The surface our binder covers is a helical face and the strands and loop beside it, on a DUF2188 domain-containing protein from Rhodanobacteraceae. The binder is an antibody Fv, and we number residues sequentially along each chain. Every structure and binding outcome here is computed, and none has been measured.

Here is the target: MVVYTLKQADDGQWSICRLGMPLFTQMQLSPAIKLAREVARDEHHRNGQPTSVEMRGLGSLMRLAHFDRAAGTTAA

And here is the starting design: VH: EVQLVESGGGLVQPGGSLRLSCAASGFTSNNYPMSWVRQAPGKGLEWVATILQPLNTTYYLDSVKGRFTISRDSSKNTLYLQMNSLRAEDTAVYYCAPRHNGEFAYWGQGTLVTVSS VL: DIQMTQSPSSLSASVGDRVTITCKASQNIEDYLAWYQQKPGKAPKTLIYLASSLHTGVPSRFSGSGSGTDFTLTISSLQPEDFATYFCLQTDRYPYTFGQGTKVEIK

In silico complex, binder last:
């Protein structure tokens, strides 16, 4: 499964990481969530890989989206 | 300093082809969705295509699907638009722009494509 | 596809006037709306993003408001450099779509 992670930098801006590698940086949270969902969905549609979007906050992970089926994709 | 320089425009007959380039500097274009936006003379703005990571997923305006191909070369920090089977309605100034926070924050000066029948 | 409708398509105003331009989306786009200014022969310039956030270096006389389907750009006191064409853009979903533009002319 491919996991996209939203991480907040020390300056308060957000990054989107794919499998630990930063892809998009210096974003506000709402646009970062939207873009992460877009790229996770598109990766699933193009290659069938299960994908999810997670956010790290205050010692916990929150799953924001999950894409697992070609015909019945479900977003959280 | 962020700069975007479009090139490759010109006069071409219908059915012809052109390849547009957008050289980016002052930022890493691979860290942004990159788009082409066009403006026909005296008309409004029209989004044409976007390429985004990680798989270089592409989106196109319906009227250009199958004729235009957006691509990028990360090693050159450069975005491309291959335009085939050009039509008179493709006549426009073409801009490239990174998408950031739901906006096109920076624009180049554009390159003119004229398709003359 | 989401259609963006600007009103008015043109207006005439004097320096110092308060100018209001509206943009309506055919579907809910939350706050994924930006405003651009364009002068003849120039590339567009970002004014507002995320419906109400002022882009860096844009004068405070510009403001944006709205969410969902109804959005407004306001120029509180029109200056000579503000005579231009203004566009809204939605980026909620593909295809990204612009409004048709509003030309602000000197009276």
């Amino acid at each position: 499964m491919v996991v996209y992670t939203l991480k907040q930098a020390d300056d308060g801006q957000w990054s989107i990481c794919r499998l630990g590698m930063p892809l998009f940086t210096q974003m506000q949270l709402s646009p970062a969530i939207k873009l992460a969902r877009e790229v996770a969905r598109d990766e699933h549609h193009r290659n069938g890989q299960p994908t999810s979007v997670e956010m790290r906050g205050l010692g916990s992970l929150m799953r924001l989206a999950h894409f697992d089926r070609a015909a019945g994709t479900t977003a959280a | 300093e962020v700069q975007l320089v479009e090139s490759g425009g010109g006069l071409v007959q219908p059915g012809g082809s052109l390849r547009l380039s957008c050289a980016a500097s002052g930022f890493t274009s691979n860290n942004y969705p990159m788009s082409w936006v066009r403006q026909a003379p005296g008309k409004g703005l029209e989004w044409v295509a976007t390429i985004l990571q990680p798989l270089n997923t592409t989106y196109y305006l319906d009227s250009v699907k199958g004729r235009f191909t957006i691509s990028r070369d990360s090693s050159k920090n450069t975005l491309y638009l291959q335009m085939n089977s050009l039509r008179a309605e493709d006549t426009a100034v073409y801009y490239c722009a990174p998408r950031h926070n739901g906006e096109f924050a920076y624009w180049g000066q554009g390159t003119l494509v004229t398709v003359s029948s | 596809d989401i259609q963006m409708t600007q009103s008015p398509s043109s207006l005439s105003a004097s320096v110092g006037d308060r100018v209001t331009i509206t943009c309506k989306a055919s579907q809910n786009i939350e706050d994924y709306l930006a405003w651009y200014q364009q002068k003849p022969g120039k590339a567009p310039k970002t004014l507002i993003y995320l419906a109400s956030s002022l882009h860096t270096g844009v004068p405070s006389r510009f403001s944006g408001s709205g969410s969902g389907t109804d959005f407004t750009l306001t120029i509180s006191s029109l200056q000579p450099e503000d005579f231009a064409t203004y566009f809204c853009l939605q980026t909620d979903r593909y295809p990204y779509t612009f409004g048709q533009g509003t030309k602000v002319e000197i009276k």

The target's helical face runs from S30 and P31, past K34, L35 and V39, to the charged E38, D42, E43 and R46. Beside it lie strand residues Y4, R18, L23 and F24, and a loop from T25 to Q28.

At the start, CDR-H2 lies across the strands and the charged end of the helix. CDR-H3 hydrogen-bonds to the loop's backbone and pairs VH R99 with the target's E38, while VL covers the region from Q28 to K34. We make one swap per trial, always on the best design so far, which we call the current lead.

## Trial 1: VL R93K

Relative to the starting design, R to K at position 93 of VL makes an equivalent predicted binder. Neither side chain holds a steady contact with the target from this spot in CDR-L3, and the charge is preserved. We keep R.

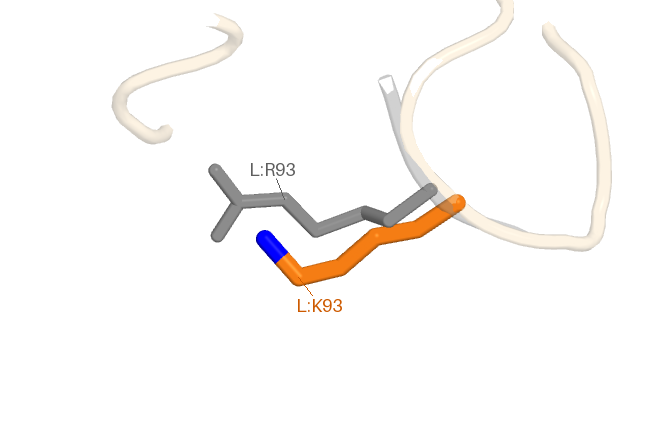
VL R93K has no target residue close enough to draw; in these close-ups the old side chain is gray, the new one orange and target residues blue. Only one of the repeated predictions is pictured each time, with dashes for its possible hydrogen bonds; the text goes by what most predictions agree on, which may be fewer bonds.

## Trial 2: VL R93N

Per the model, R to N at position 93 of VL probably leaves recognition intact. N makes no lasting contact either, so even the positive charge seems dispensable here. The lead is unchanged.

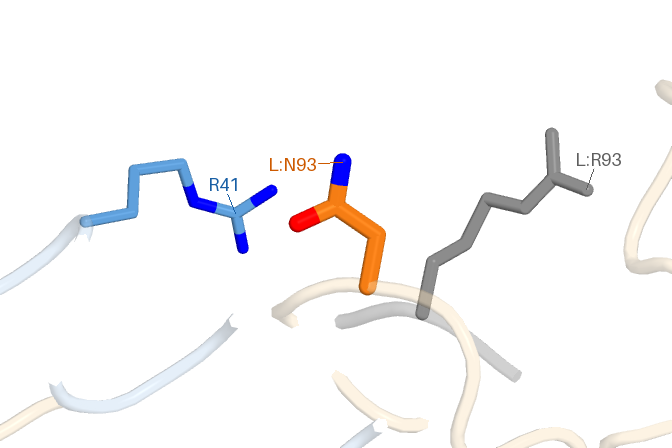
VL R93N is shown with the target's R41.

## Trial 3: VH Y32I

Y to I at position 32 of VH is expected to weaken binding. Both residues only graze the target's F24, but the surroundings shift: VH N31 gains contacts, while VH P33 loses the target's L35 and VH P54 loses R18. The ring may help shape CDR-H1. We keep Y.

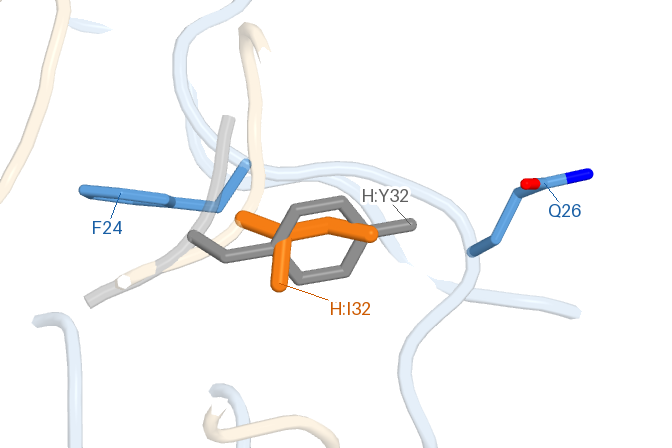
VH Y32I is shown with the target's F24 and Q26.

## Trial 4: VH N101D

N to D at position 101 of VH makes predicted binding much weaker. In CDR-H3, N101 hydrogen-bonds to the backbone of the target's Q28 and rests against Q28 and P31. With D, no reliable bound structure emerges. D is similar in size, but lacks the amide's hydrogen-bond donor and brings a charge that may be costly to bury. N stays.

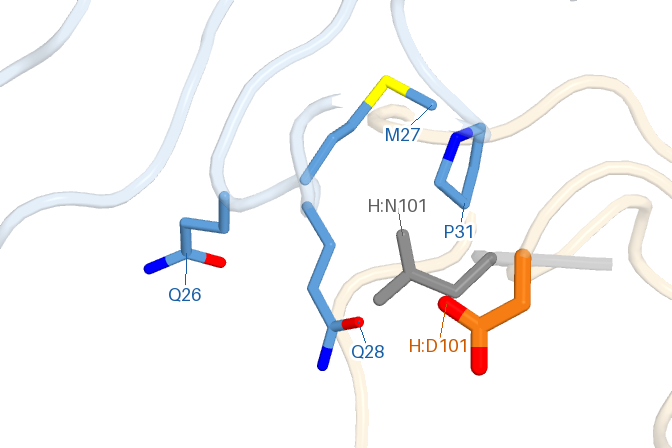
VH N101D is shown with the target's Q26, M27, Q28 and P31.

## Trial 5: VH Y32F

Relative to the current lead, Y to F at position 32 of VH makes a poorer predicted binder. F brushes the target's F24, T25 and Q26, and VH P54 again loses R18. So a ring alone is not enough. The hydroxyl may matter, though the contacts show no partner for it on the target. We keep Y.

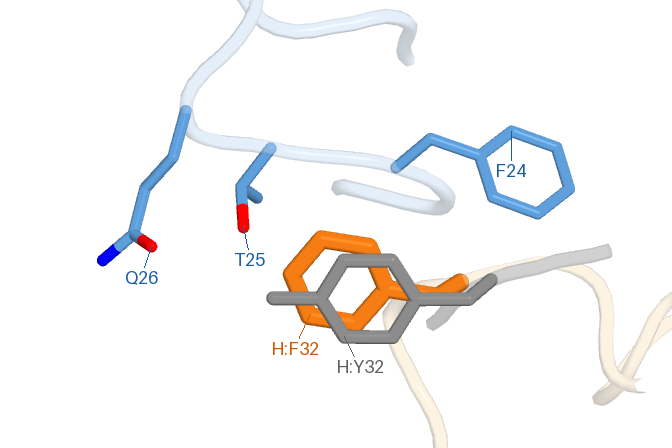
VH Y32F is shown with the target's F24, T25 and Q26.

## Trial 6: VH L55F

Per the model, L to F at position 55 of VH probably enhances recognition. This CDR-H2 leucine lies against the target's E43. F keeps that contact and also reaches R46, which VH T57 gives up. Long charged side chains have nonpolar stems, and a flat ring plausibly covers them better. This design becomes the current lead.

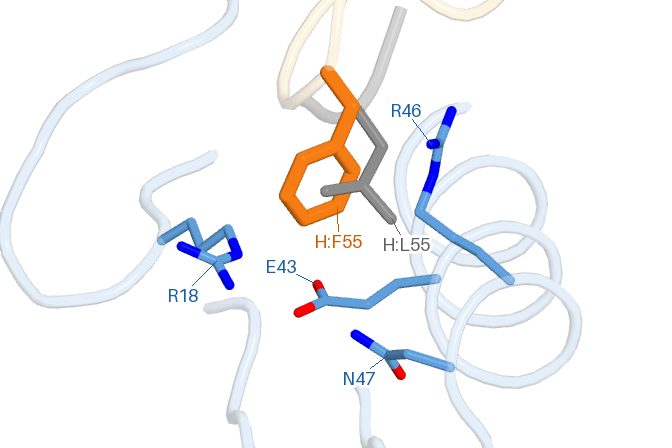
VH L55F is shown with the target's R18, E43, R46 and N47.

## Trial 7: VH Y32V

Y to V at position 32 of VH is expected to weaken binding sharply. In the current lead, Y skims the target from L23 to Q26, whereas V skims only F24. VH N31, L52 and P54 also lose contacts with the strands. All three replacements fare worse, suggesting that the whole tyrosine helps position its neighbours. It stays.

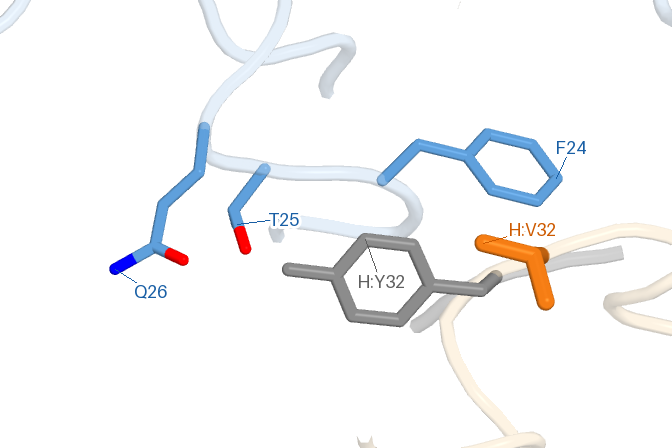
VH Y32V is shown with the target's F24, T25 and Q26.

## Trial 8: VL L50W

L to W at position 50 of VL makes predicted binding much weaker. This CDR-L2 leucine sits against the target's P31, and with W the complex has no trustworthy predicted arrangement. The large, rigid indole probably cannot fit so close to the start of the helix. We keep L.

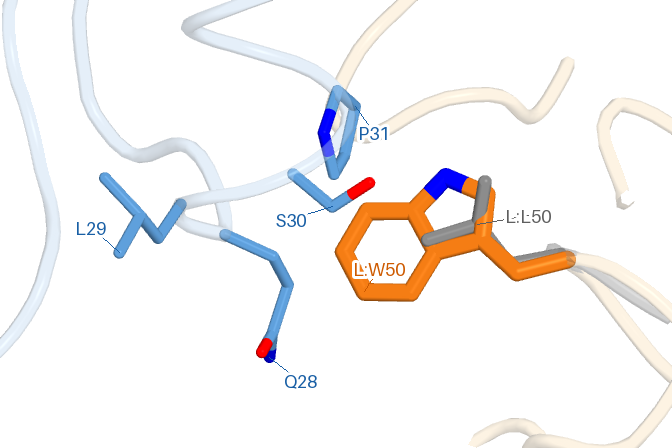
VL L50W, laid onto the earlier design's pose, is shown with the target's Q28, L29, S30 and P31.

## Trial 9: VH L52I

Relative to the current lead, L to I at position 52 of VH gives an equivalent predicted binder. Both lean on the target's F24 from CDR-H2, with similar hydrophobic bulk. VH P54 loses R18 here too, so that loss alone is unlikely to explain the results at VH position 32. We keep L.

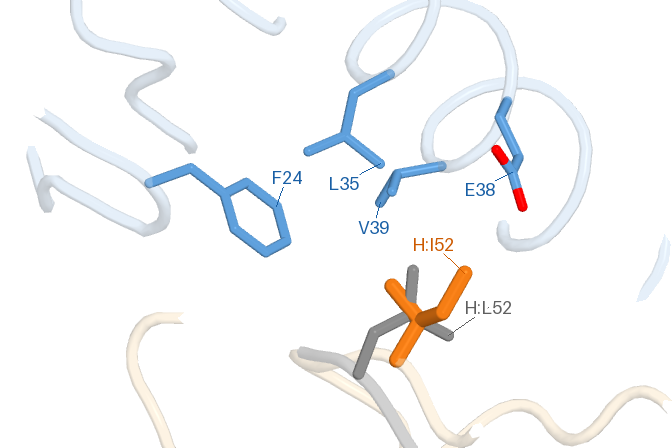
VH L52I is shown with the target's F24, L35, E38 and V39.

## Trial 10: VH Q53W

Per the model, Q to W at position 53 of VH probably impairs recognition severely. Q lightly touches the target's L23, F24 and V39. W gains no firmer hold on these hydrophobic residues, and VH N31, L52 and P54 lose strand contacts. Its bulk may be displacing the surrounding loops. Q stays.

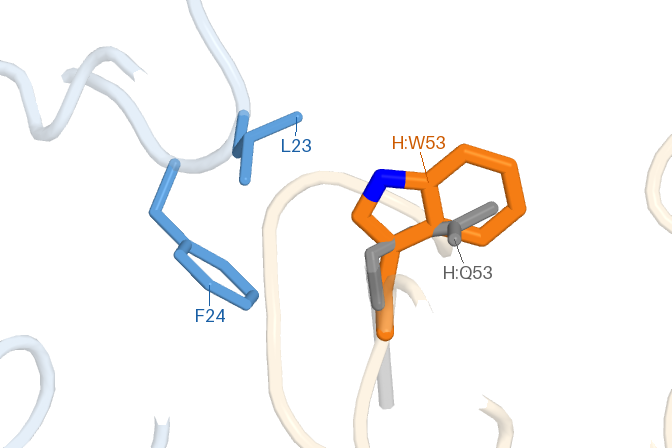
VH Q53W is shown with the target's L23 and F24.

## Trial 11: VH Y59K

Y to K at position 59 of VH is expected to improve binding. From CDR-H2, Y hydrogen-bonds to the target's D42, and K turns that into a salt bridge. Other contacts rearrange: VH L52 moves from the target's F24 to E38, and VL Y49 loses its hydrogen bond to Q28. Still, matching charge on this acidic stretch is the likeliest reason for the gain. We carry K59 forward.

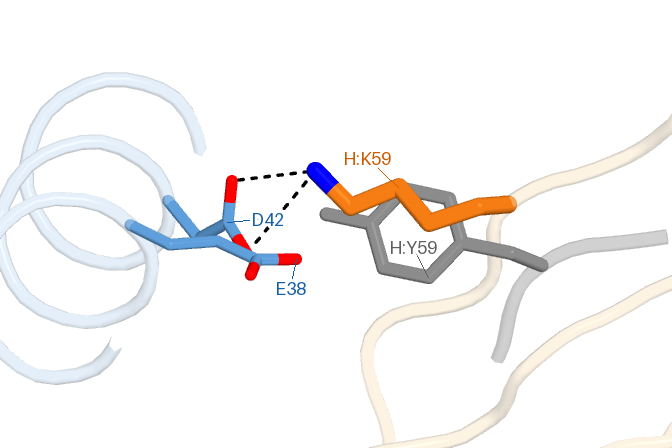
VH Y59K is shown with the target's E38 and D42.

## Trial 12: VH G102Y

G to Y at position 102 of VH makes predicted binding stronger. Glycine, with no side chain, scarcely reaches the target's P31 from CDR-H3. Y nestles against P31, K34 and L35, and hydrogen-bonds to E38 and to the backbone of K34 and L35. Although VH P33 loses L35, the tyrosine appears to fill vacant space along the helix while finding polar partners. This is our new current lead.

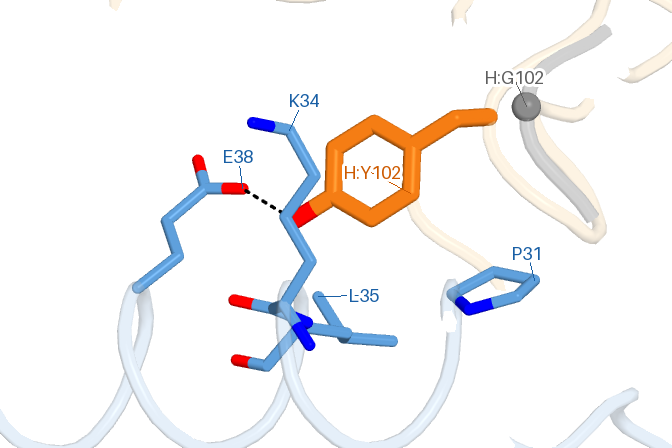
VH G102Y is shown with the target's P31, K34, L35 and E38.

## Trial 13: VH Y102I

Relative to the current lead, Y to I at position 102 of VH makes a far poorer predicted binder. I retains only the contact with the target's P31, and this position's hydrogen bonds vanish. Taken with glycine, that suggests the site needs tyrosine's reach and polar tip, which a short hydrophobic chain cannot supply. We keep Y.

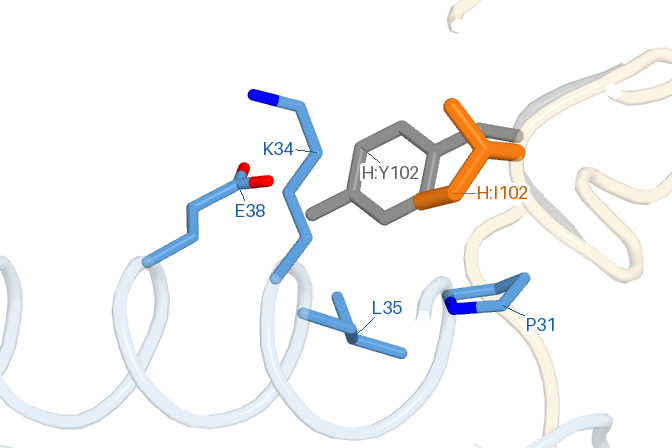
VH Y102I is shown with the target's P31, K34, L35 and E38.

## Trial 14: VH T57K

Per the model, T to K at position 57 of VH probably impairs recognition badly. T sits against the target's D42, and with K no dependable binding mode is found. D42 already has VH K59 as a partner, and the target's R46 is close, so another long, positive side chain may bring crowding and repulsion. T stays.

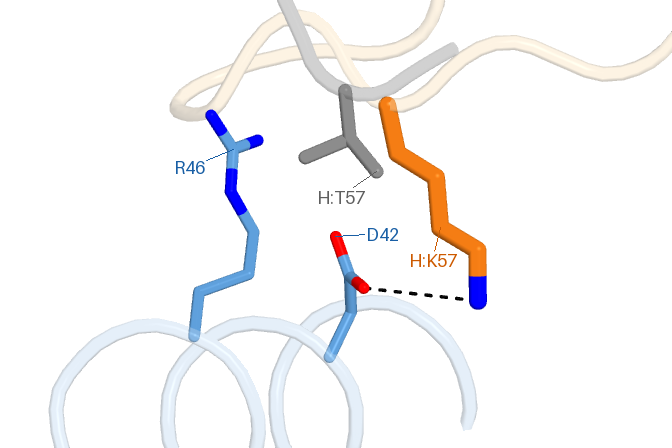
VH T57K is shown with the target's D42 and R46.

## Trial 15: VH F55Y

F to Y at position 55 of VH is expected to weaken binding greatly. Y still lies against the target's E43 and R46, and even adds hydrogen bonds to R18 and E43. Elsewhere, VH L52, VH H100 and VL Y32 lose contacts. The local contacts do not explain the drop; perhaps accommodating the hydroxyl shifts the wider interface. We keep F.

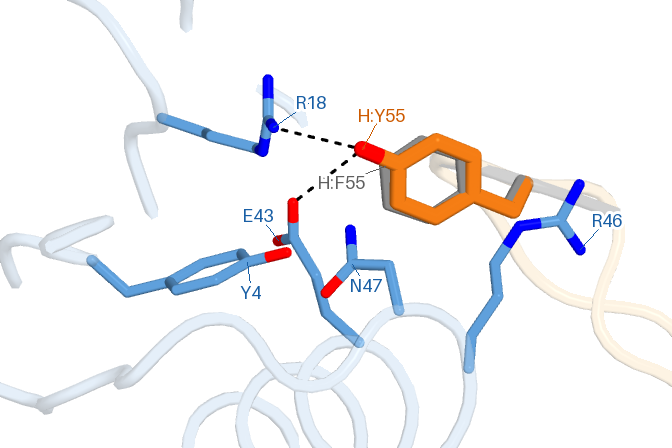
VH F55Y is shown with the target's Y4, R18, E43, R46 and N47.

## Trial 16: VL S53T

S to T at position 53 of VL leaves predicted binding about the same. Neither residue engages the target consistently from this part of CDR-L2, so the extra methyl group seems to matter little. The current lead stands.

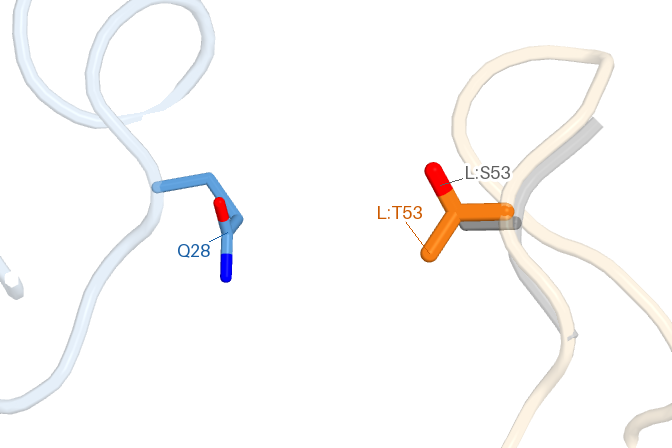
VL S53T is shown with the target's Q28.

## Trial 17: VH N31F

Relative to the current lead, N to F at position 31 of VH yields a comparable predicted binder. In CDR-H1, N only brushes the target's L23 and F24, while F settles against L23. That hydrophobic contact may be too peripheral to help. We keep N.

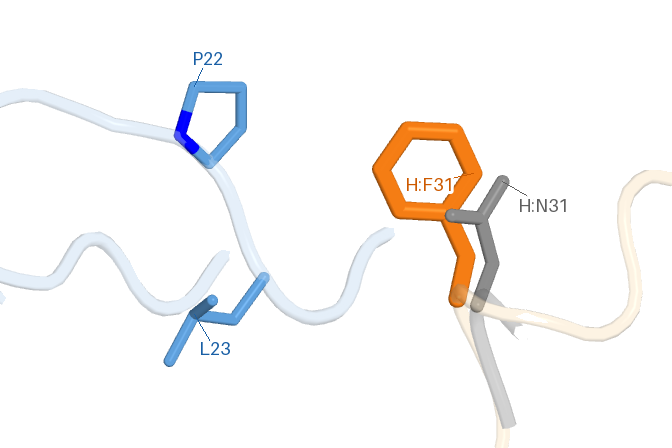
VH N31F is shown with the target's P22 and L23.

## Trial 18: VH L52Q

Per the model, L to Q at position 52 of VH probably impairs recognition. L fits against the target's E38 and V39, while Q makes only glancing contact with L35, V39 and D42. VH T57 and Y102 also lose some of their hold on the helix. Since I was tolerated earlier, this position appears to prefer a hydrophobic side chain. L stays.

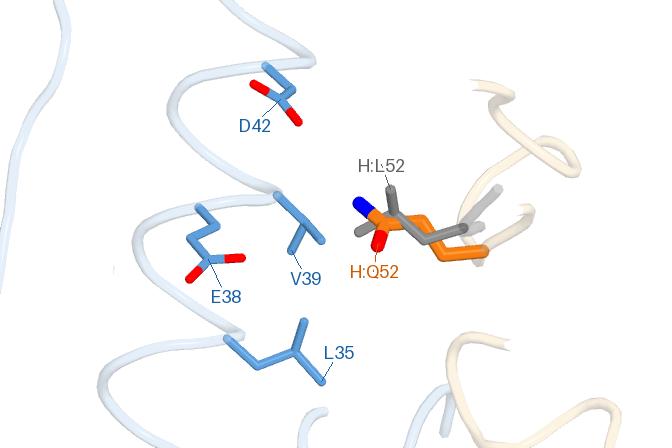
VH L52Q is shown with the target's L35, E38, V39 and D42.

## What this target wants

The best design carries three VH swaps: L to F at position 55, Y to K at position 59 and G to Y at position 102. It is predicted to bind far better than the start, with a confidently modelled interface.

Here is its sequence: VH: EVQLVESGGGLVQPGGSLRLSCAASGFTSNNYPMSWVRQAPGKGLEWVATILQPFNTTKYLDSVKGRFTISRDSSKNTLYLQMNSLRAEDTAVYYCAPRHNYEFAYWGQGTLVTVSS VL: DIQMTQSPSSLSASVGDRVTITCKASQNIEDYLAWYQQKPGKAPKTLIYLASSLHTGVPSRFSGSGSGTDFTLTISSLQPEDFATYFCLQTDRYPYTFGQGTKVEIK

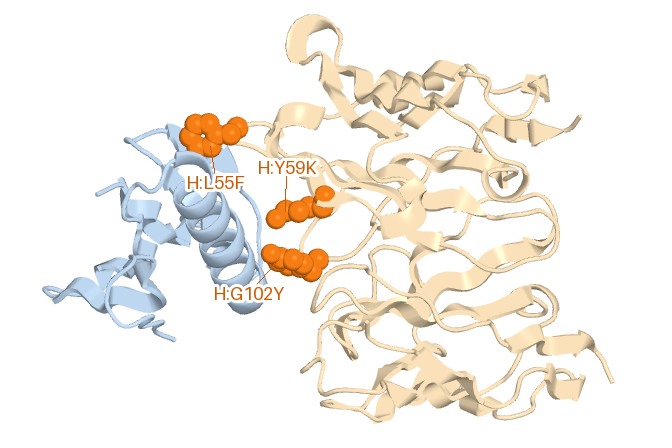
The whole final complex shows the target in pale blue, the binder in pale orange and the side chains that differ from the start as orange spheres.

Along the helix, the predictions favor a tyrosine at VH 102 that spans the target's P31 to E38, a lysine at VH 59 facing D42, and a phenylalanine at VH 55 over E43 and R46. Between them, they favor an aliphatic residue at VH 52 and the compact threonine at VH 57. Near the target's loop, they favor the neutral amide of VH N101, the modest bulk of VL L50, and VH Y32 despite its light contact.

The modelled interface also rests on positions we have not varied. VH R99 and VL D92 form salt bridges with the target's E38 and K34, VH H100 and VL Y32 and Y94 supply hydrogen bonds, and VH P33 and P54 cover the strands.

The predictions argue against tryptophan at VH 53 or VL 50, a negative charge at VH 101, lysine at VH 57, a hydroxyl on the ring at VH 55 and a polar amide at VH 52. Swaps at VL 53, VL 93 and VH 31 change little. Overall, they favor side chains that match this helix in both shape and charge while leaving neighbouring contacts largely in place.